Client: My target is a GreA/GreB family elongation factor from Pelagicoccus: MKQNPSIYLSKSDHEALSLLLRAIKHPQGTALKLKEEISRAIVLGDSQVPTDSVGLNSSVHLEDLDLNEVETYELTMPSRANPDFNRVSILAPLGVALLGVRAGEDFMWRTPGGLRRLRVVSVTRESKSSKVHGPYSLTQ

The starting minibinder is: SNYSVSYDSENVVKLRDKKGIVILVARRVAPGSPEWNFFQLGKPGVFELFGSVDSFADLEELIRVLRQ

Where does it sit?

Consultant: The structures and binding outcomes here are all predicted from models, not measured. A binder strand pairs with the target's His26–Gln28 loop, and a binder helix lies against target Leu20, Ala23 and Pro78. Target Ser79 and Leu91 extend the site. Each mutant is built on the best design so far, the reference.

Client: What about Tyr3Glu with Phe50Leu? Binder Tyr3 contacts target Ser79 and Arg80; Phe50, on the pairing strand, meets target Ile24, Ala31 and Leu91.

Consultant: The pair is predicted to be helpful and becomes the reference. Glu3 only grazes Ser79. Leu50 keeps Ala31, Leu91 and a backbone hydrogen bond to target Gln28, while binder Phe38 picks up Ile24. This mutant alone cannot apportion credit.

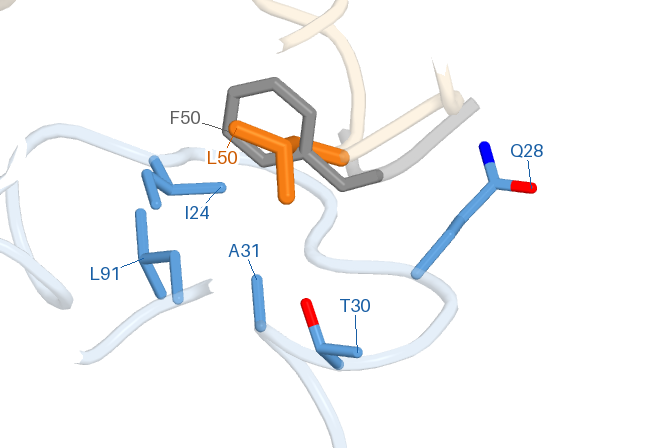
Phe50Leu, with the old side chain gray, the new orange, and target Ile24, Gln28, Ala31 and Leu91 blue. Dashes in these pictures mark polar contacts in a single prediction; the discussion ignores those that don't recur across predictions.

Client: And Leu49Gln? That strand leucine rests against target Gln28.

Consultant: It is predicted to be harmless, and the reference stays. Gln49 hardly reaches Gln28, so that packing seems dispensable.

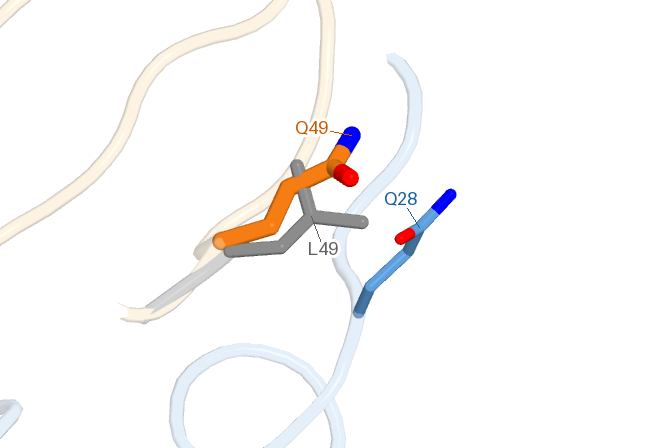
Leu49Gln beside target Gln28.

Client: What does Leu50Phe do alone, where leucine meets target Ala31 and Leu91?

Consultant: Predicted affinity is lower, so Leu50 stays. Phenylalanine adds contact with target Ile24, but its rigid ring may fit less comfortably.

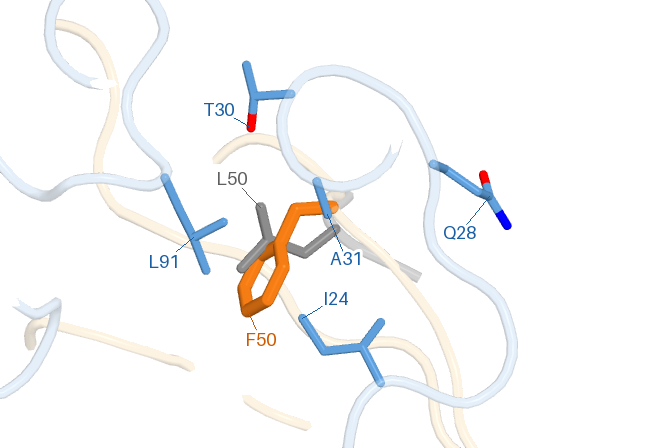
Leu50Phe among target Ile24, Ala31 and Leu91.

Client: How about Leu24Tyr, at a binder strand position with no lasting target contact?

Consultant: This is a far better predicted binder and the new reference. Tyr24 brushes target Pro78, Ser89 and Leu91, and binder Ser1 and Gln68 gain backbone hydrogen bonds to target Ser79, though some packing elsewhere disappears. The larger side chain may fill a gap and reseat the binder.

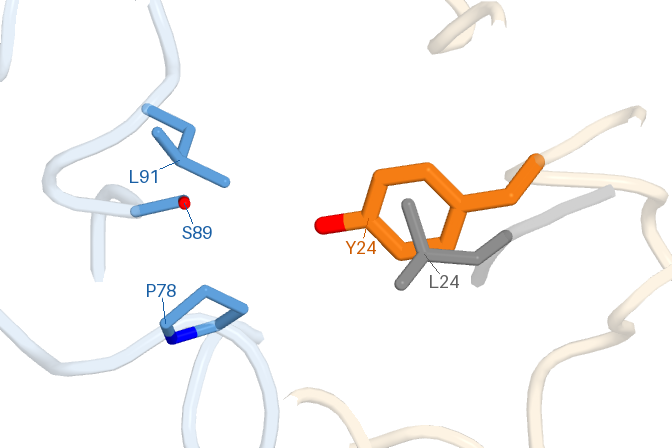
Leu24Tyr near target Pro78, Ser89 and Leu91.

Client: And Leu50Lys? The leucine now lies against target Ala31, still paired with Gln28.

Consultant: Predicted affinity is far lower, and no reliable bound arrangement emerges. Burying a charge in this nonpolar spot is probably costly.

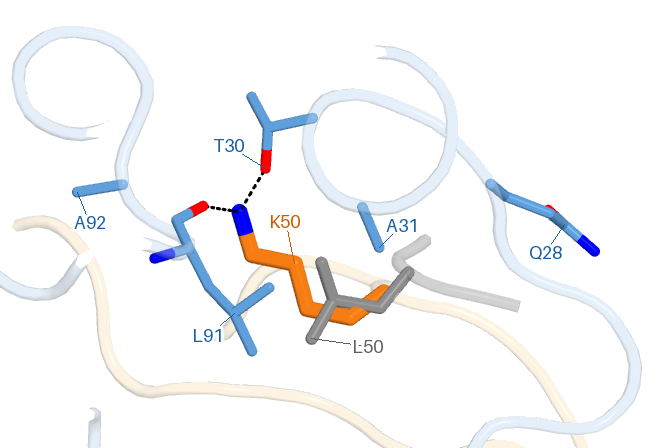
Leu50Lys with target Gln28, Ala31 and Leu91.

Client: Further along the strand, Val53 contacts target Ile24 and Lys25. What about Val53Ile?

Consultant: It is predicted to be harmful. Ile53 only skims target Ala23 and Ile24. Binder Glu61 gains a salt bridge to target Arg22, but binder Asp54, Asp58 and Leu62 lose their respective contacts with target His26, Lys25 and Ala23. The extra bulk may displace that segment.

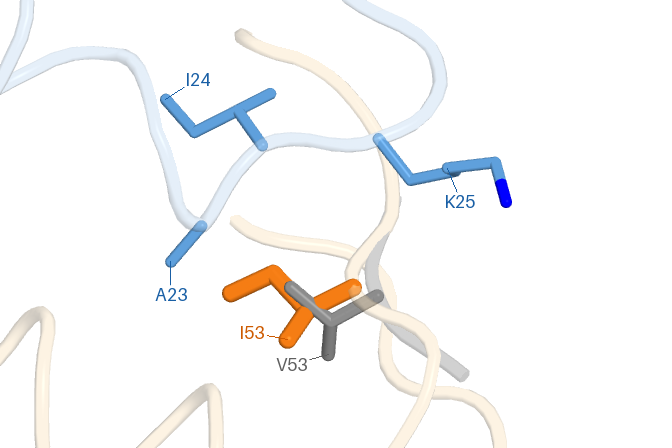
Val53Ile beside target Ala23, Ile24 and Lys25.

Client: What of Lys19Ser with Gln40Leu? Binder Lys19 forms a salt bridge with target Asp84, and Gln40 hydrogen-bonds to target Thr30 and the Leu91 backbone.

Consultant: That is a poorer predicted binder. Ser19 grazes target Asn82, and Leu40 leans on target Ala92. The lost polar interactions probably outweigh the added packing, though neither change is isolated.

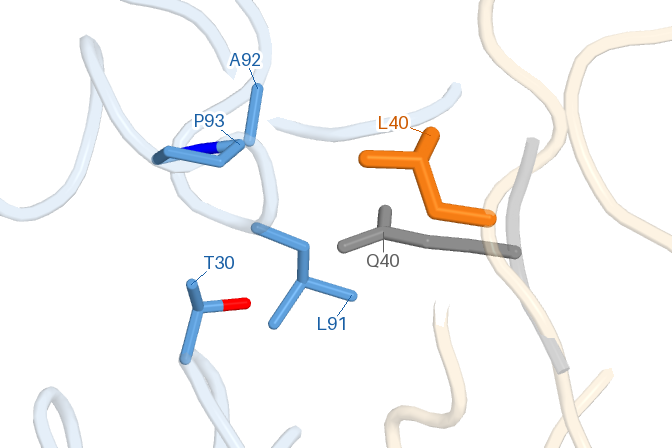
Gln40Leu near target Thr30, Leu91 and Ala92.

Client: How does Leu50Trp fare, at the spot facing target Ala31?

Consultant: It is predicted to be very harmful. Tryptophan reaches target Ile24, Pro78 and Leu91, but binder Gln40 loses its hydrogen bonds, and Ser1 its bond to target Ser79. The large ring plausibly pushes neighboring contacts apart.

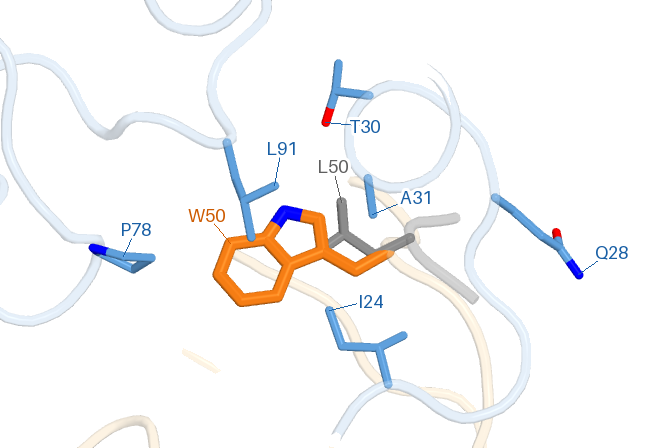
Leu50Trp among target Ile24, Pro78 and Leu91.

Client: And the smaller Leu50Val at that same spot?

Consultant: Predicted affinity is much lower. Valine keeps the backbone bond to target Gln28 but loses Ala31, apparently being too short to reach it.

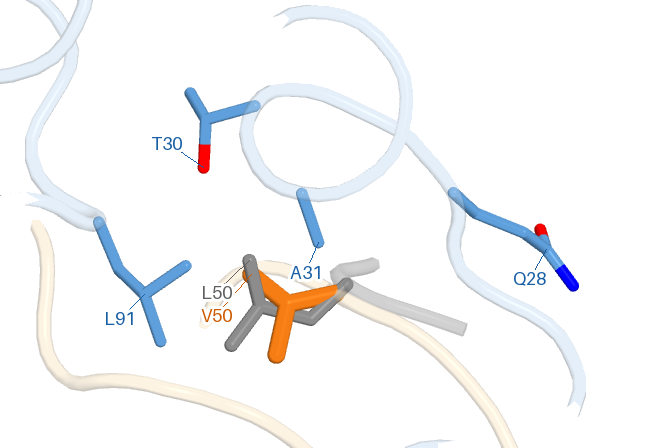
Leu50Val near target Gln28 and Ala31.

Client: What about Gly51Ile with Gln68Leu? Binder Gly51 lightly contacts target Ile24 and His26 through Gln28; Gln68 has its backbone bond to target Ser79.

Consultant: This is a far poorer predicted binder, with no dependable placement on the target. Isoleucine may crowd the loop where glycine fits, but Gln68Leu could also contribute.

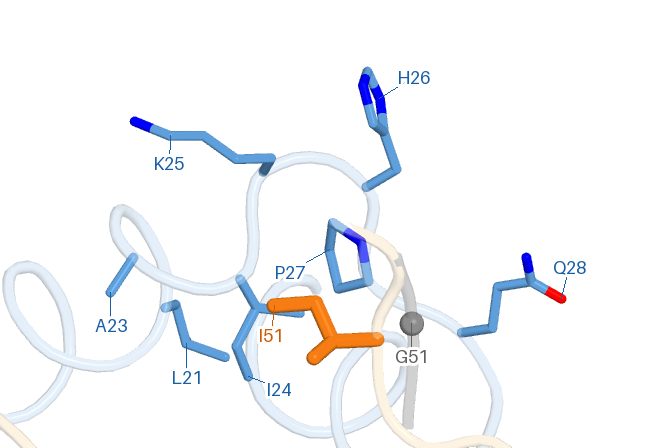
Gly51Ile, superimposed on the earlier design's pose, beside target Ile24 through Gln28.

Client: Asp58, on the binder helix, lies against target Lys25. What does Asp58Thr do?

Consultant: It is predicted to be strongly harmful. Thr58 still meets Lys25, so contacts alone don't explain this. Losing negative charge near the lysine is one possibility.

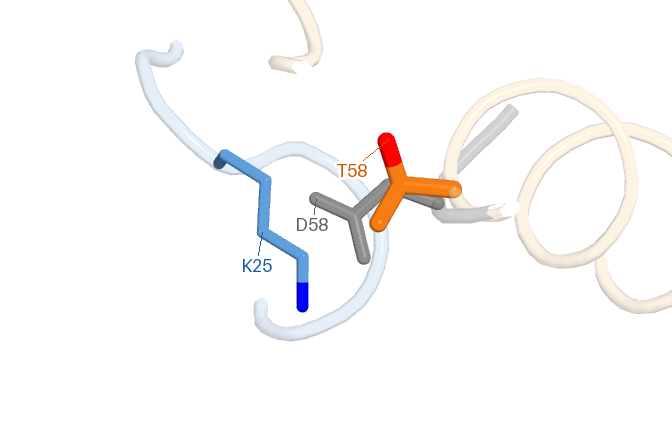
Asp58Thr beside target Lys25.

Client: And Ser1Asn? The serine's backbone bonds to target Ser79 and Ala81.

Consultant: Predicted affinity is about the same, and the reference stands. Asn1 merely brushes Ser79, suggesting those terminal bonds contribute little.

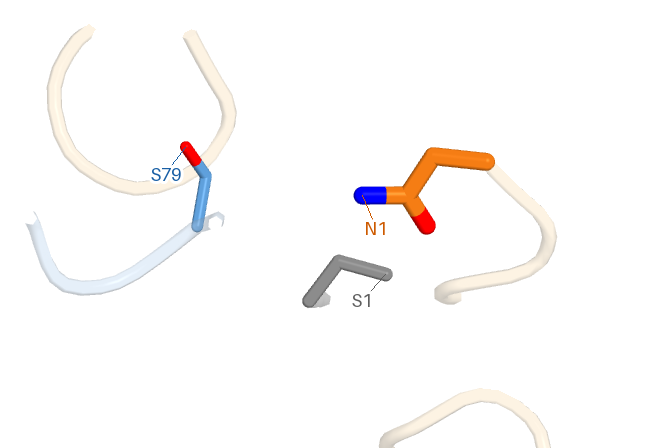
Ser1Asn near target Ser79, with the old binder superimposed on the new pose.

Client: What about Glu3Tyr? That loop glutamate currently has no stable target contact.

Consultant: Predicted affinity is higher, making this the reference. Tyr3 lies against target Pro78 and Ser79 and hydrogen-bonds to the Pro78 backbone, while binder Asn2 engages Ser79. Ring packing on proline may help offset the bonds lost by binder Ser1 and Gln40. This also suggests Phe50Leu drove the first mutant's gain.

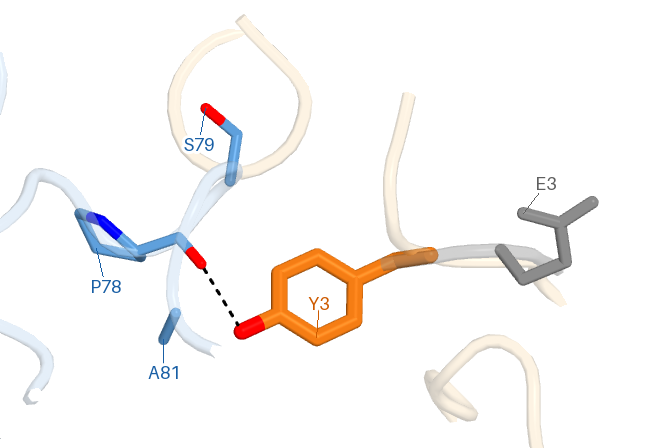
Glu3Tyr with target Pro78, Ser79 and Ala81.

Client: How does Leu49Gln fare on this reference, where leucine still touches target Gln28?

Consultant: Again it is predicted to be harmless, and it is not carried forward. Gln49 now both touches and hydrogen-bonds to Gln28, perhaps merely replacing a bond to water.

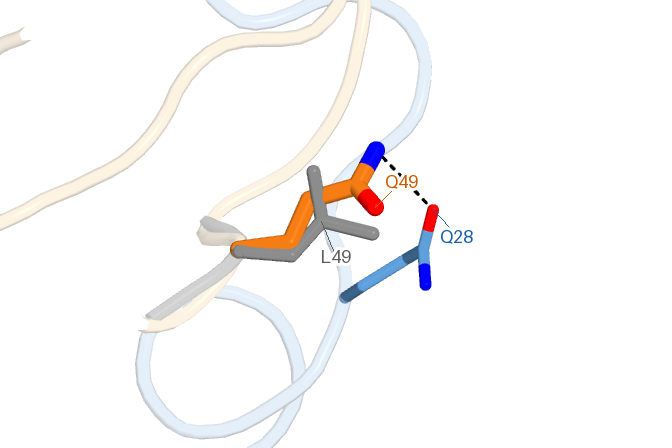
Leu49Gln next to target Gln28.

Client: And Leu49Gln together with Leu50Phe, replacing the leucines against target Gln28 and Ala31?

Consultant: The combination is a poorer predicted binder. Gln49 bonds to Gln28, and Phe50 adds target Ile24 and Leu91. Since Leu49Gln alone is neutral, the ring's fit is the likely problem.

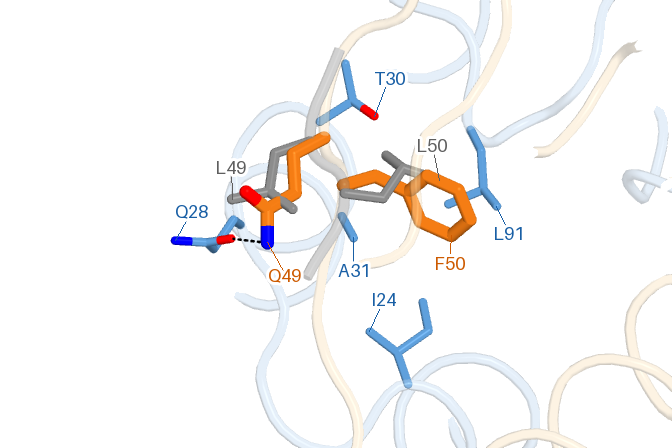
Leu49Gln and Leu50Phe among target Ile24, Gln28, Ala31 and Leu91.

Client: What about Gly42Val with Lys43Gly? On that binder strand, Gly42 has no consistent partner and Lys43 touches target Pro112.

Consultant: The pair is predicted to be helpful and becomes the reference. Val42 settles against target Pro93, while Gly43 gives up Pro112. The new nonpolar contact may be worth more, but the changes are not separated.

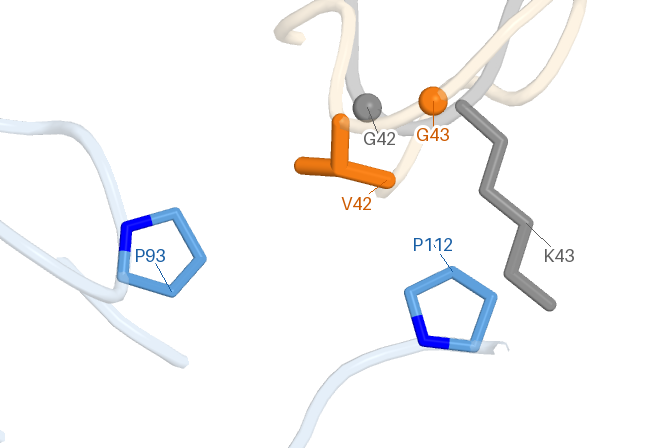
Gly42Val and Lys43Gly near target Pro93 and Pro112.

Client: And Leu66Val? This helix residue contacts target Pro78 and shares a backbone bond with target Ser79.

Consultant: Predicted affinity is essentially unchanged, so Leu66 stays. Valine loses Pro78 but keeps the bond, and binder Gln40 gains one to the target's Ala92 backbone, possibly compensating.

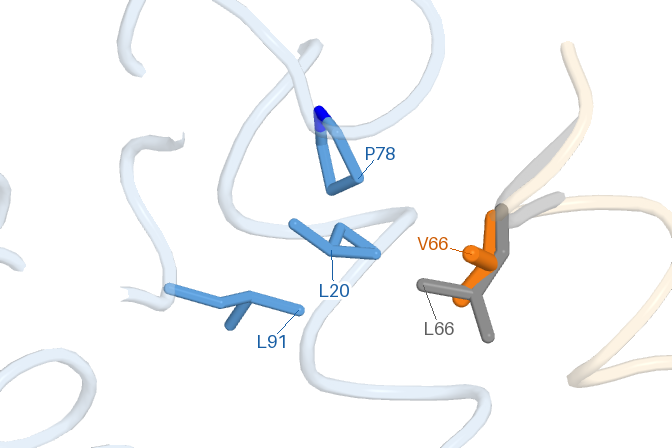
Leu66Val with target Leu20, Pro78 and Leu91.

Client: What does Asp58Glu do, where aspartate meets target Lys25?

Consultant: It is predicted to be harmless, leaving the reference in place. Glu58 still meets Lys25. Set beside threonine, this suggests charge matters more than length here.

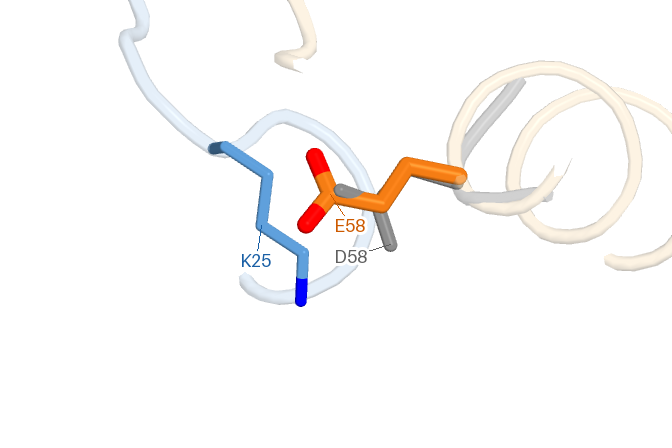
Asp58Glu beside target Lys25.

Client: Which design comes out best overall?

Consultant: The one carrying Leu24Tyr, Gly42Val, Lys43Gly and Phe50Leu, with Tyr3 restored. It is a far better predicted binder than the start, with a confidently modelled interface: SNYSVSYDSENVVKLRDKKGIVIYVARRVAPGSPEWNFFQLVGPGVFELLGSVDSFADLEELIRVLRQ

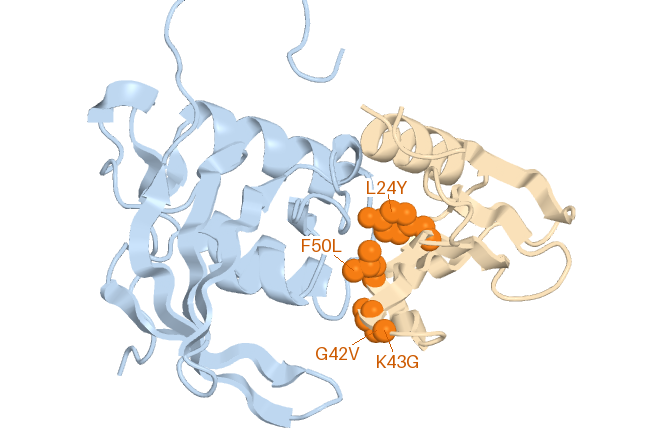
The whole final complex, with the target pale blue, the binder pale orange and side chains that differ from the start as orange spheres.

Client: So what does this target want from a binder?

Consultant: The predictions favor a strand that pairs with the target's Lys25–Gln28 loop through the backbones of binder Leu50 and Ser52. Position 50 prefers a medium-sized aliphatic side chain: leucine beats phenylalanine and far outdoes valine, tryptophan and lysine. Valine suits 53 better than isoleucine, and glycine is the cautious choice at 51.

Around that strand, they favor tyrosines at binder positions 3 and 24, near target Pro78, and an acidic residue at 58, beside target Lys25. Paired changes support Val42 with Gly43, and keeping the polar Lys19 and Gln40. Binder Leu62 and Val65 provide nonpolar packing around target Ala23, though neither is varied, while positions 1, 49 and 66 tolerate the substitutions tried. Avoid extra bulk at 50 and 53, a short or positively charged side chain at 50, and losing the acid at 58. More contacts do not by themselves mean higher predicted affinity.